The target is the serine hydrolase RBBP9.

Target sequence: MASPSKAVIVPGNGGGDVTTHGWYGWVKKELEKIPGFQCLAKNMPDPITARESIWLPFMETELHCDEKTIIIGHSSGAIAAMRYAETHRVYAIVLVSAYTSDLGDENERASGYFTRPWQWEKIKANCPYIVQFGSTDDPFLPWKEQQEVADRLETKLHKFTDCGHFQNTEFHELITVVKSLLKVPA

Starting minibinder sequence: QEEKYEENQKENFKIFKELMRFVYELKKEGHSDDEIMAEFKEDLDEKKDDLTDKTIKYFKKYAKDFLKQ

Structure prediction before any mutation:
């Protein structure tokens, strides 16, 4: 099994500049301190709706997500990471604030991610390491849906009660997780 | 109780998406960050009976962070 060579941060929809919003830039800078390891984060096209038909091709062609990539996805970015792994081999996905439905929201419905069943077994077959961060006090995402992701993908779940939607500016636990993924034998 | 909690989350998500789309459009139209935050706070106050104080603080922090560059 090849060692991962890079991480890619896929932000939540509706965010500002990925390099300054939330924890994305902070994590990128911390990961770039790791010798021989790259971290890529680009502002996504279609940033409000995050349409699958736009985001998944962008992840392949512009973010170059491949079998040596750790995809770090937040909210809509977690959804994109899961759908990407249905059809592409990647080293790992690190899911922050993942969910499974359009939540009855027109914007989420329009995104296209929720028009068909999740292919849980294909995700697991394409992605040997699946880590998840979730908080029970998320003001948007029912815990039931976050738990469903953990159950169906058999994630290494880091469960919190006070982190909301993970819009913190530093994310030390995420750095620890990525570093531990780098120590897994090739 | 569980059903009511999930209903509140769905409503929070809907309100959040509407407010952030509004913020995004104002920024695209060239309004200043101060003008945008003033409009955001006014819209949020109109919905405060549907939101907890914790959720209100969360929305305000998110909007500030969104506008920060």

Every structure and binding effect described here is a computational prediction, not a measurement.

## Candidate 1: E6F and Y58Q

Together, E6F and Y58Q are predicted to impair binding. In the starting binder, E6 on helix 1 forms a salt bridge with target K144, while Y58 on helix 3 rests against target P139 and Q167. The variant cannot be placed reliably on the target, so neither substitution can be singled out. The starting design remains the incumbent.

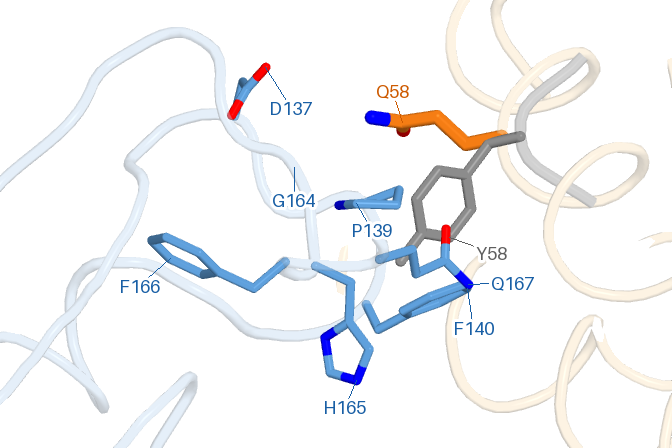
Y58Q near target P139, F140 and Q167, with the old side chain gray, the new one orange and target residues blue. Each close-up shows one of several predicted models, with close polar atoms joined by dashes; a bond that most other predictions lack is treated as absent in the text.

## Candidate 2: E6Q and Y58S

The E6Q/Y58S variant is predicted to bind about as well as the incumbent, which stays. Binder Q6 loses the salt bridge but still touches target P142, and binder S58 hydrogen-bonds to target Q167. Neither the charge nor the ring seems indispensable here, though new contacts may compensate.

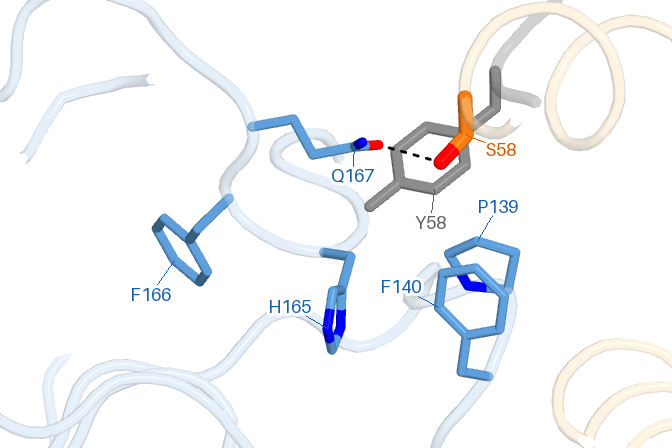
Y58S beside target P139, H165 and Q167.

## Candidate 3: F66L

For F66L, predicted affinity is far higher than the incumbent's. The helix 3 phenylalanine lay against the target's G14–G16 loop, which leucine only grazes. Elsewhere, binder F13, K17 and M20 gain contacts with target Y99, D105 and N13, respectively, so the benefit may come from helix 1 settling differently. This design becomes the incumbent.

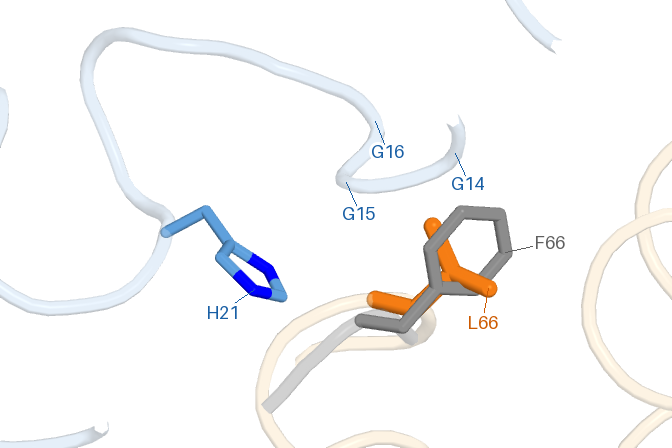
F66L beside target G14, G15, G16 and H21.

## Candidate 4: Y24E

Under Y24E, the interface is expected to become much weaker. The helix 1 tyrosine covers target P47 and I48, whereas glutamate reaches only I48. A charged group is probably a poor substitute for a ring on this hydrophobic patch.

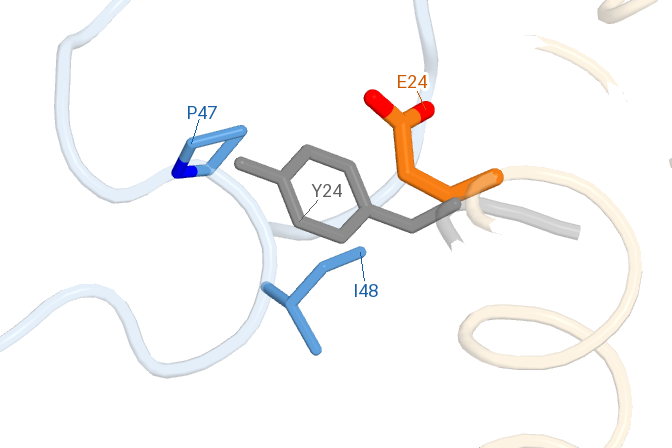
Y24E next to target P47 and I48.

## Candidate 5: R21V and L66Y

With R21V and L66Y in place, the modelled binder plausibly binds better. On helix 1, valine gives up arginine's hydrogen bonds to target T49 and N107. Binder Y66 restores close contact with target G14–G16, where glycines leave the backbone accessible to a flat ring. Either substitution could be responsible, and both pass into the new incumbent.

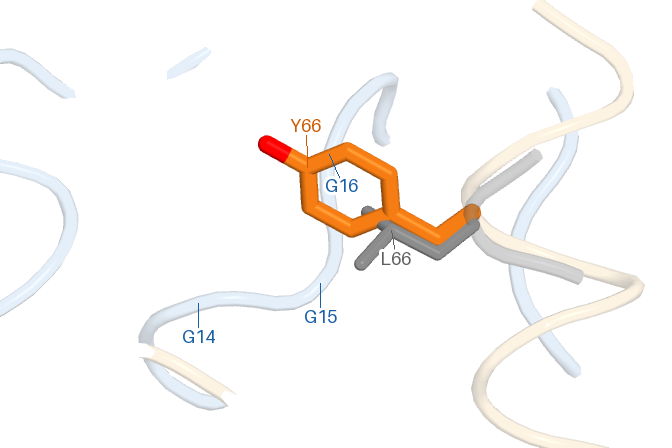
L66Y alongside target G14, G15 and G16.

## Candidate 6: K17M and Y58R

K17M with Y58R is predicted to impair binding severely. Methionine cannot keep the salt bridge from binder K17, on helix 1, to target E108, and arginine replaces a ring lying against target F140, H165 and Q167. No dependable bound structure emerges, leaving the blame unresolved.

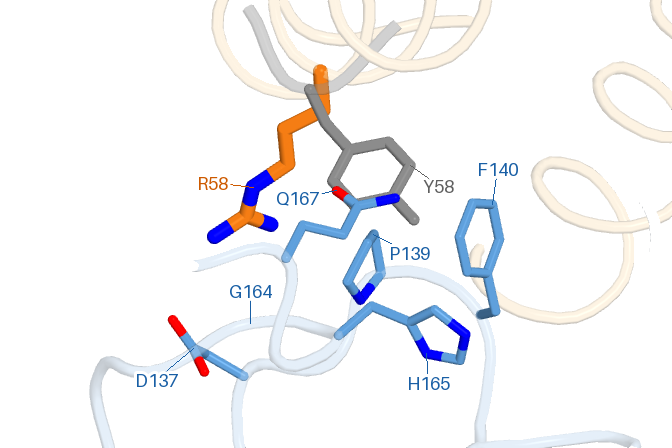
Y58R near target F140, H165 and Q167.

## Candidate 7: Y62N

The Y62N variant is predicted to bind far worse. This helix 3 tyrosine sits against target G14 and H21 and hydrogen-bonds to the G14 backbone. Asparagine offers only a hydrogen bond to H21, and is probably too short to span both residues.

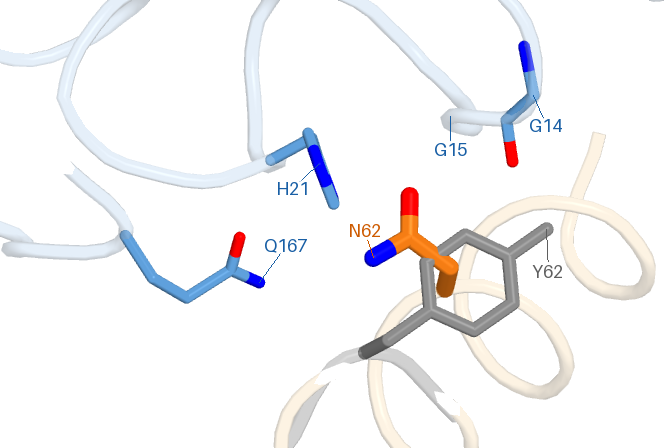
Y62N beside target G14 and H21.

## Candidate 8: K17N and K61Y

For K17N with K61Y, computed affinity is lower than the incumbent's. Binder N17 trades the salt bridge for hydrogen bonds to target N13, D105 and E108. On helix 3, Y61 contacts target H21 and G22, whereas lysine held Q167. The new contacts apparently fail to make up for the old, though either change could be at fault.

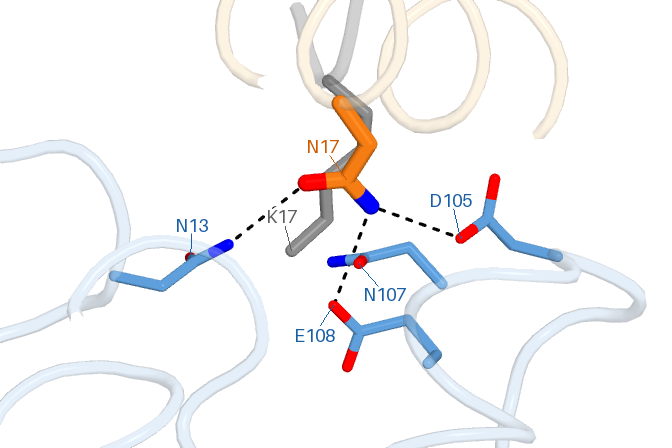
K17N among target N13, D105, N107 and E108.

## Candidate 9: Q9Y and Y66R

Under Q9Y and Y66R, the interface is expected to weaken sharply. Binder Q9, on helix 1, hydrogen-bonds to the backbone of target D138 and L141. Tyrosine lies along that loop without either bond. Binder R66 stays by the target's glycines and bonds to the G14 backbone. Losing glutamine's bonds may matter, but so may losing the ring at binder position 66.

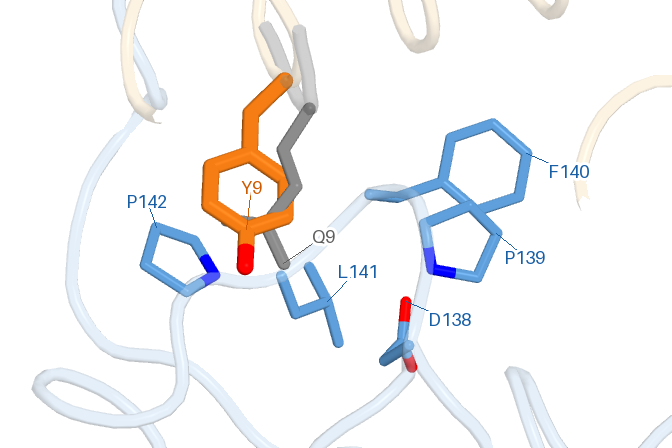
Q9Y along target D138 through P142.

## Candidate 10: T55V and K61Y

With T55V and K61Y in place, the modelled binder plausibly binds much worse. On helix 3, V55 fits closer to target P139 than threonine did, while Y61 again turns toward target H21 and G22. Binder Y58 and Y62 lose hydrogen bonds to target Q167 and G14, which may outweigh the added packing.

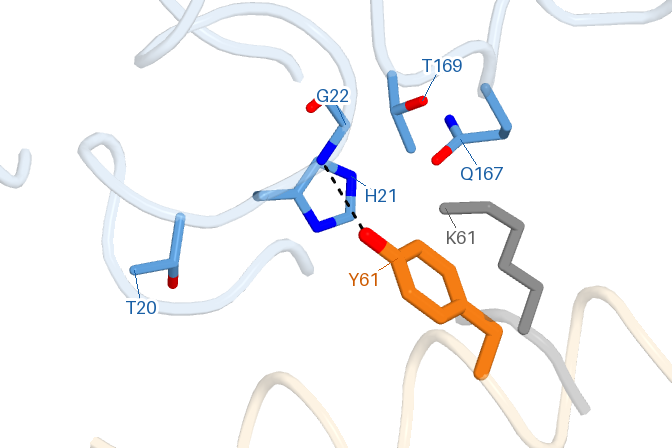
K61Y near target H21, G22 and Q167.

## Candidate 11: K61Y and Y62N

Combining K61Y and Y62N is predicted to impair binding greatly. Binder Y61 reaches target H21, but N62 only brushes it, and the old bonds from these positions to target Q167 and G14 are gone. A neighboring tyrosine apparently cannot stand in for binder Y62.

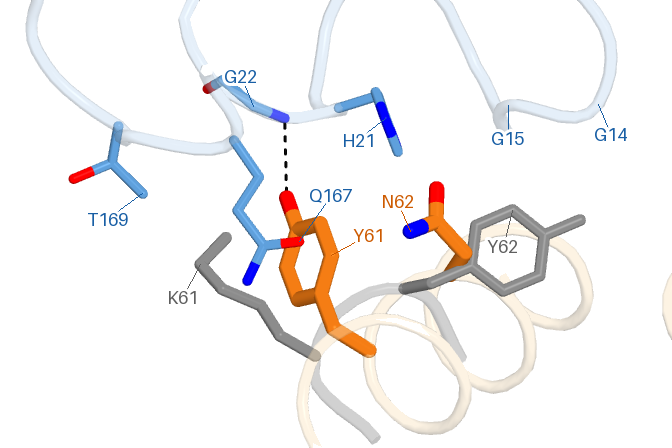
Y62N and K61Y near target G14, H21, G22 and Q167.

## Candidate 12: F59I

The F59I variant is predicted to bind worse. Both side chains reach target F140 from helix 3, but with isoleucine, binder Y58 loses contact with target F140 and H165. An aromatic ring may support this cluster better than a branched aliphatic group.

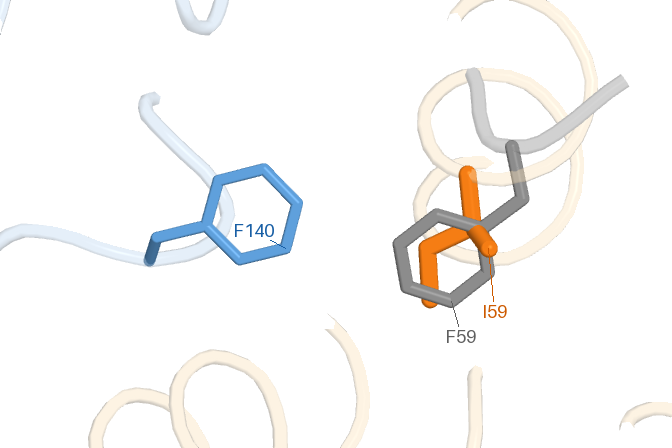
F59I against target F140.

## Candidate 13: K17N

For K17N alone, predicted affinity falls far below the incumbent's. A hydrogen bond to target D105 replaces lysine's packing and its salt bridge to target E108. This acidic patch seems to favor a long, positively charged side chain.

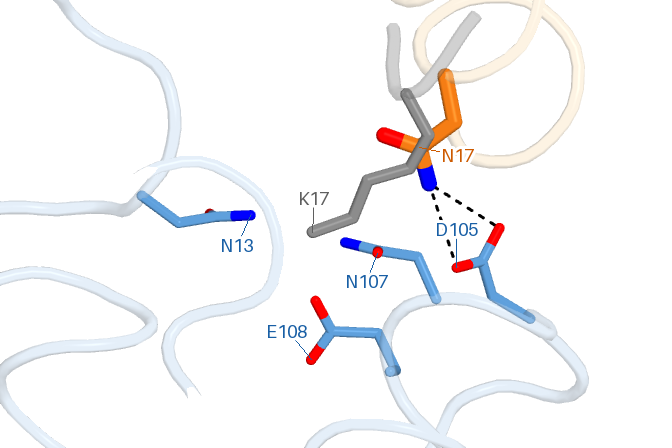
K17N facing target D105, N107 and E108.

## Candidate 14: K61Y

Under K61Y alone, the interface is expected to become much weaker. Here tyrosine keeps lysine's contacts with target Q167, so its own contacts do not explain the drop. One clue is that the backbone of binder Y58 loses its bond to Q167, as in each earlier K61Y variant. Why K17N and K61Y cost less together than separately is unclear.

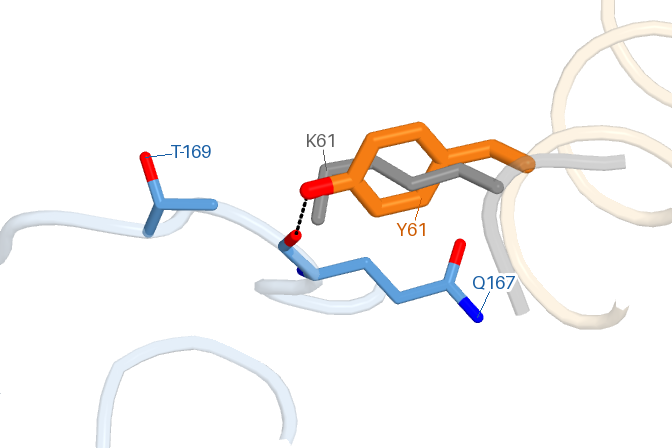
K61Y beside target Q167 and T169.

## Candidate 15: K14R

With K14R in place, the modelled binder plausibly binds about the same. Both side chains only skim target D105 from helix 1, so this charge-preserving swap probably has little to disturb. The incumbent keeps K14.

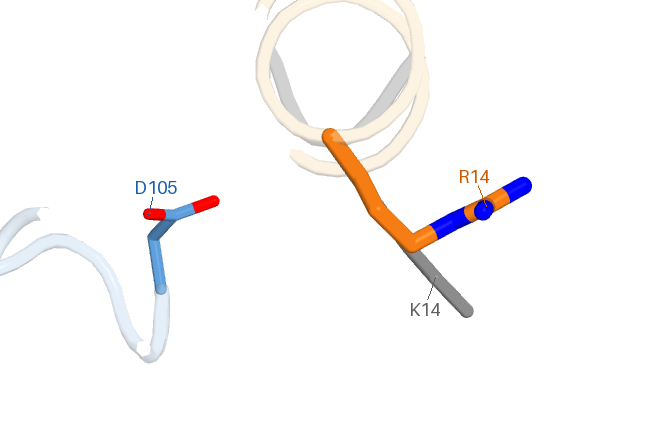
K14R near target D105.

## Candidate 16: Y5G

Y5G is predicted to make little difference to binding. In the incumbent, this helix 1 tyrosine has only glancing contact with target T136–D138, and glycine makes no lasting contact. The ring appears dispensable, but the substitution is not carried forward.

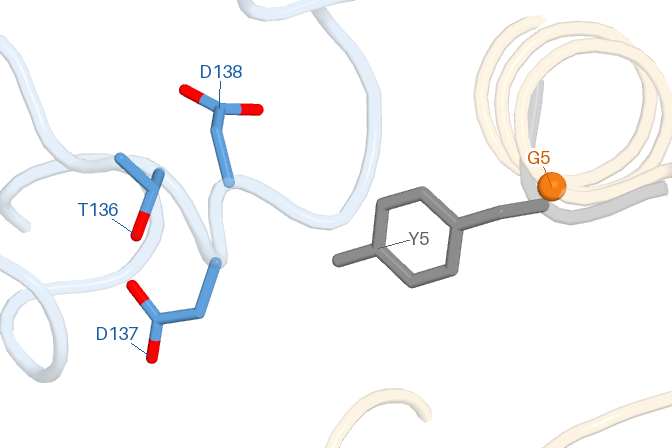
Y5G near target T136, D137 and D138.

## Candidate 17: K17F

The K17F variant is predicted to bind far worse, and its position on the target is uncertain. Phenylalanine cannot form lysine's salt bridge with target E108, and a hydrophobic ring is probably ill suited to these polar surroundings.

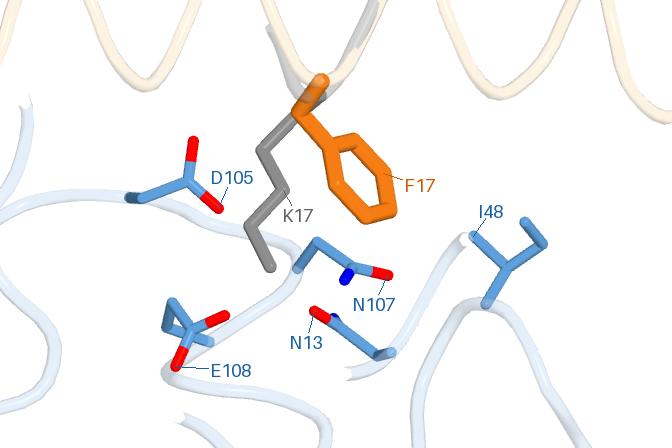
K17F near target D105, N107 and E108.

## Candidate 18: Q9V and D65N

For Q9V with D65N, computed affinity is much lower than the incumbent's. Binder V9 touches target F140–P142, but its side chain cannot hydrogen-bond to their backbone. On helix 3, N65 loses aspartate's bond to the target G22 backbone and most of its contact with H21. Either loss could contribute.

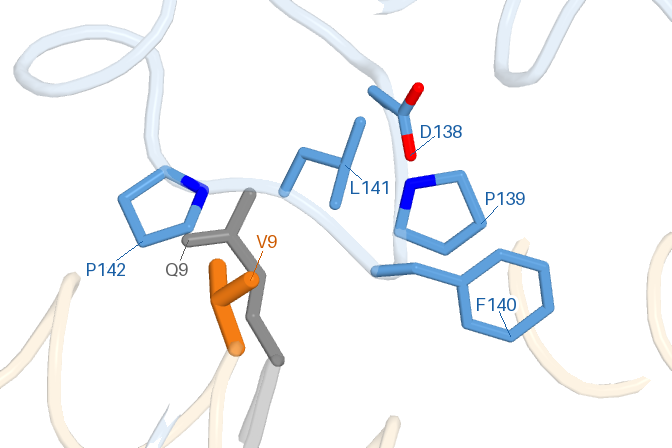
Q9V along target D138 through P142.

## What RBBP9 wants from a binder

The best design is candidate 5, which differs from the start by R21V and F66Y and is predicted to bind far better.

Final sequence: QEEKYEENQKENFKIFKELMVFVYELKKEGHSDDEIMAEFKEDLDEKKDDLTDKTIKYFKKYAKDYLKQ

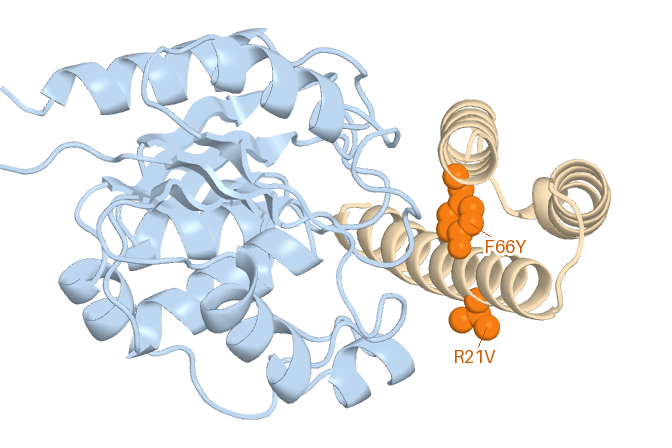
The final complex, with the target pale blue, the binder pale orange and the side chains changed by R21V and F66Y as orange spheres.

On binder helix 1, the predictions favor lysine at 17 facing target E108 and tyrosine at 24 over target P47 and I48. They also favor glutamine at 9 for bonding to the target backbone, although that evidence comes from paired substitutions. Binder F13, F16 and F59 surround target F140. Of these, only F59 is tested, and its ring is preferred to isoleucine.

On helix 3, the predictions favor lysine at 61 beside target Q167 and tyrosine at 62 spanning target G14 and H21. At binder position 66, leucine beats phenylalanine, and tyrosine paired with valine at 21 does better still. Positions 5 and 14 tolerate the changes tried.

The predictions argue against removing the binder's positive charge at 17, putting an acid at 24, placing tyrosine at 61 or shortening the side chain at 62.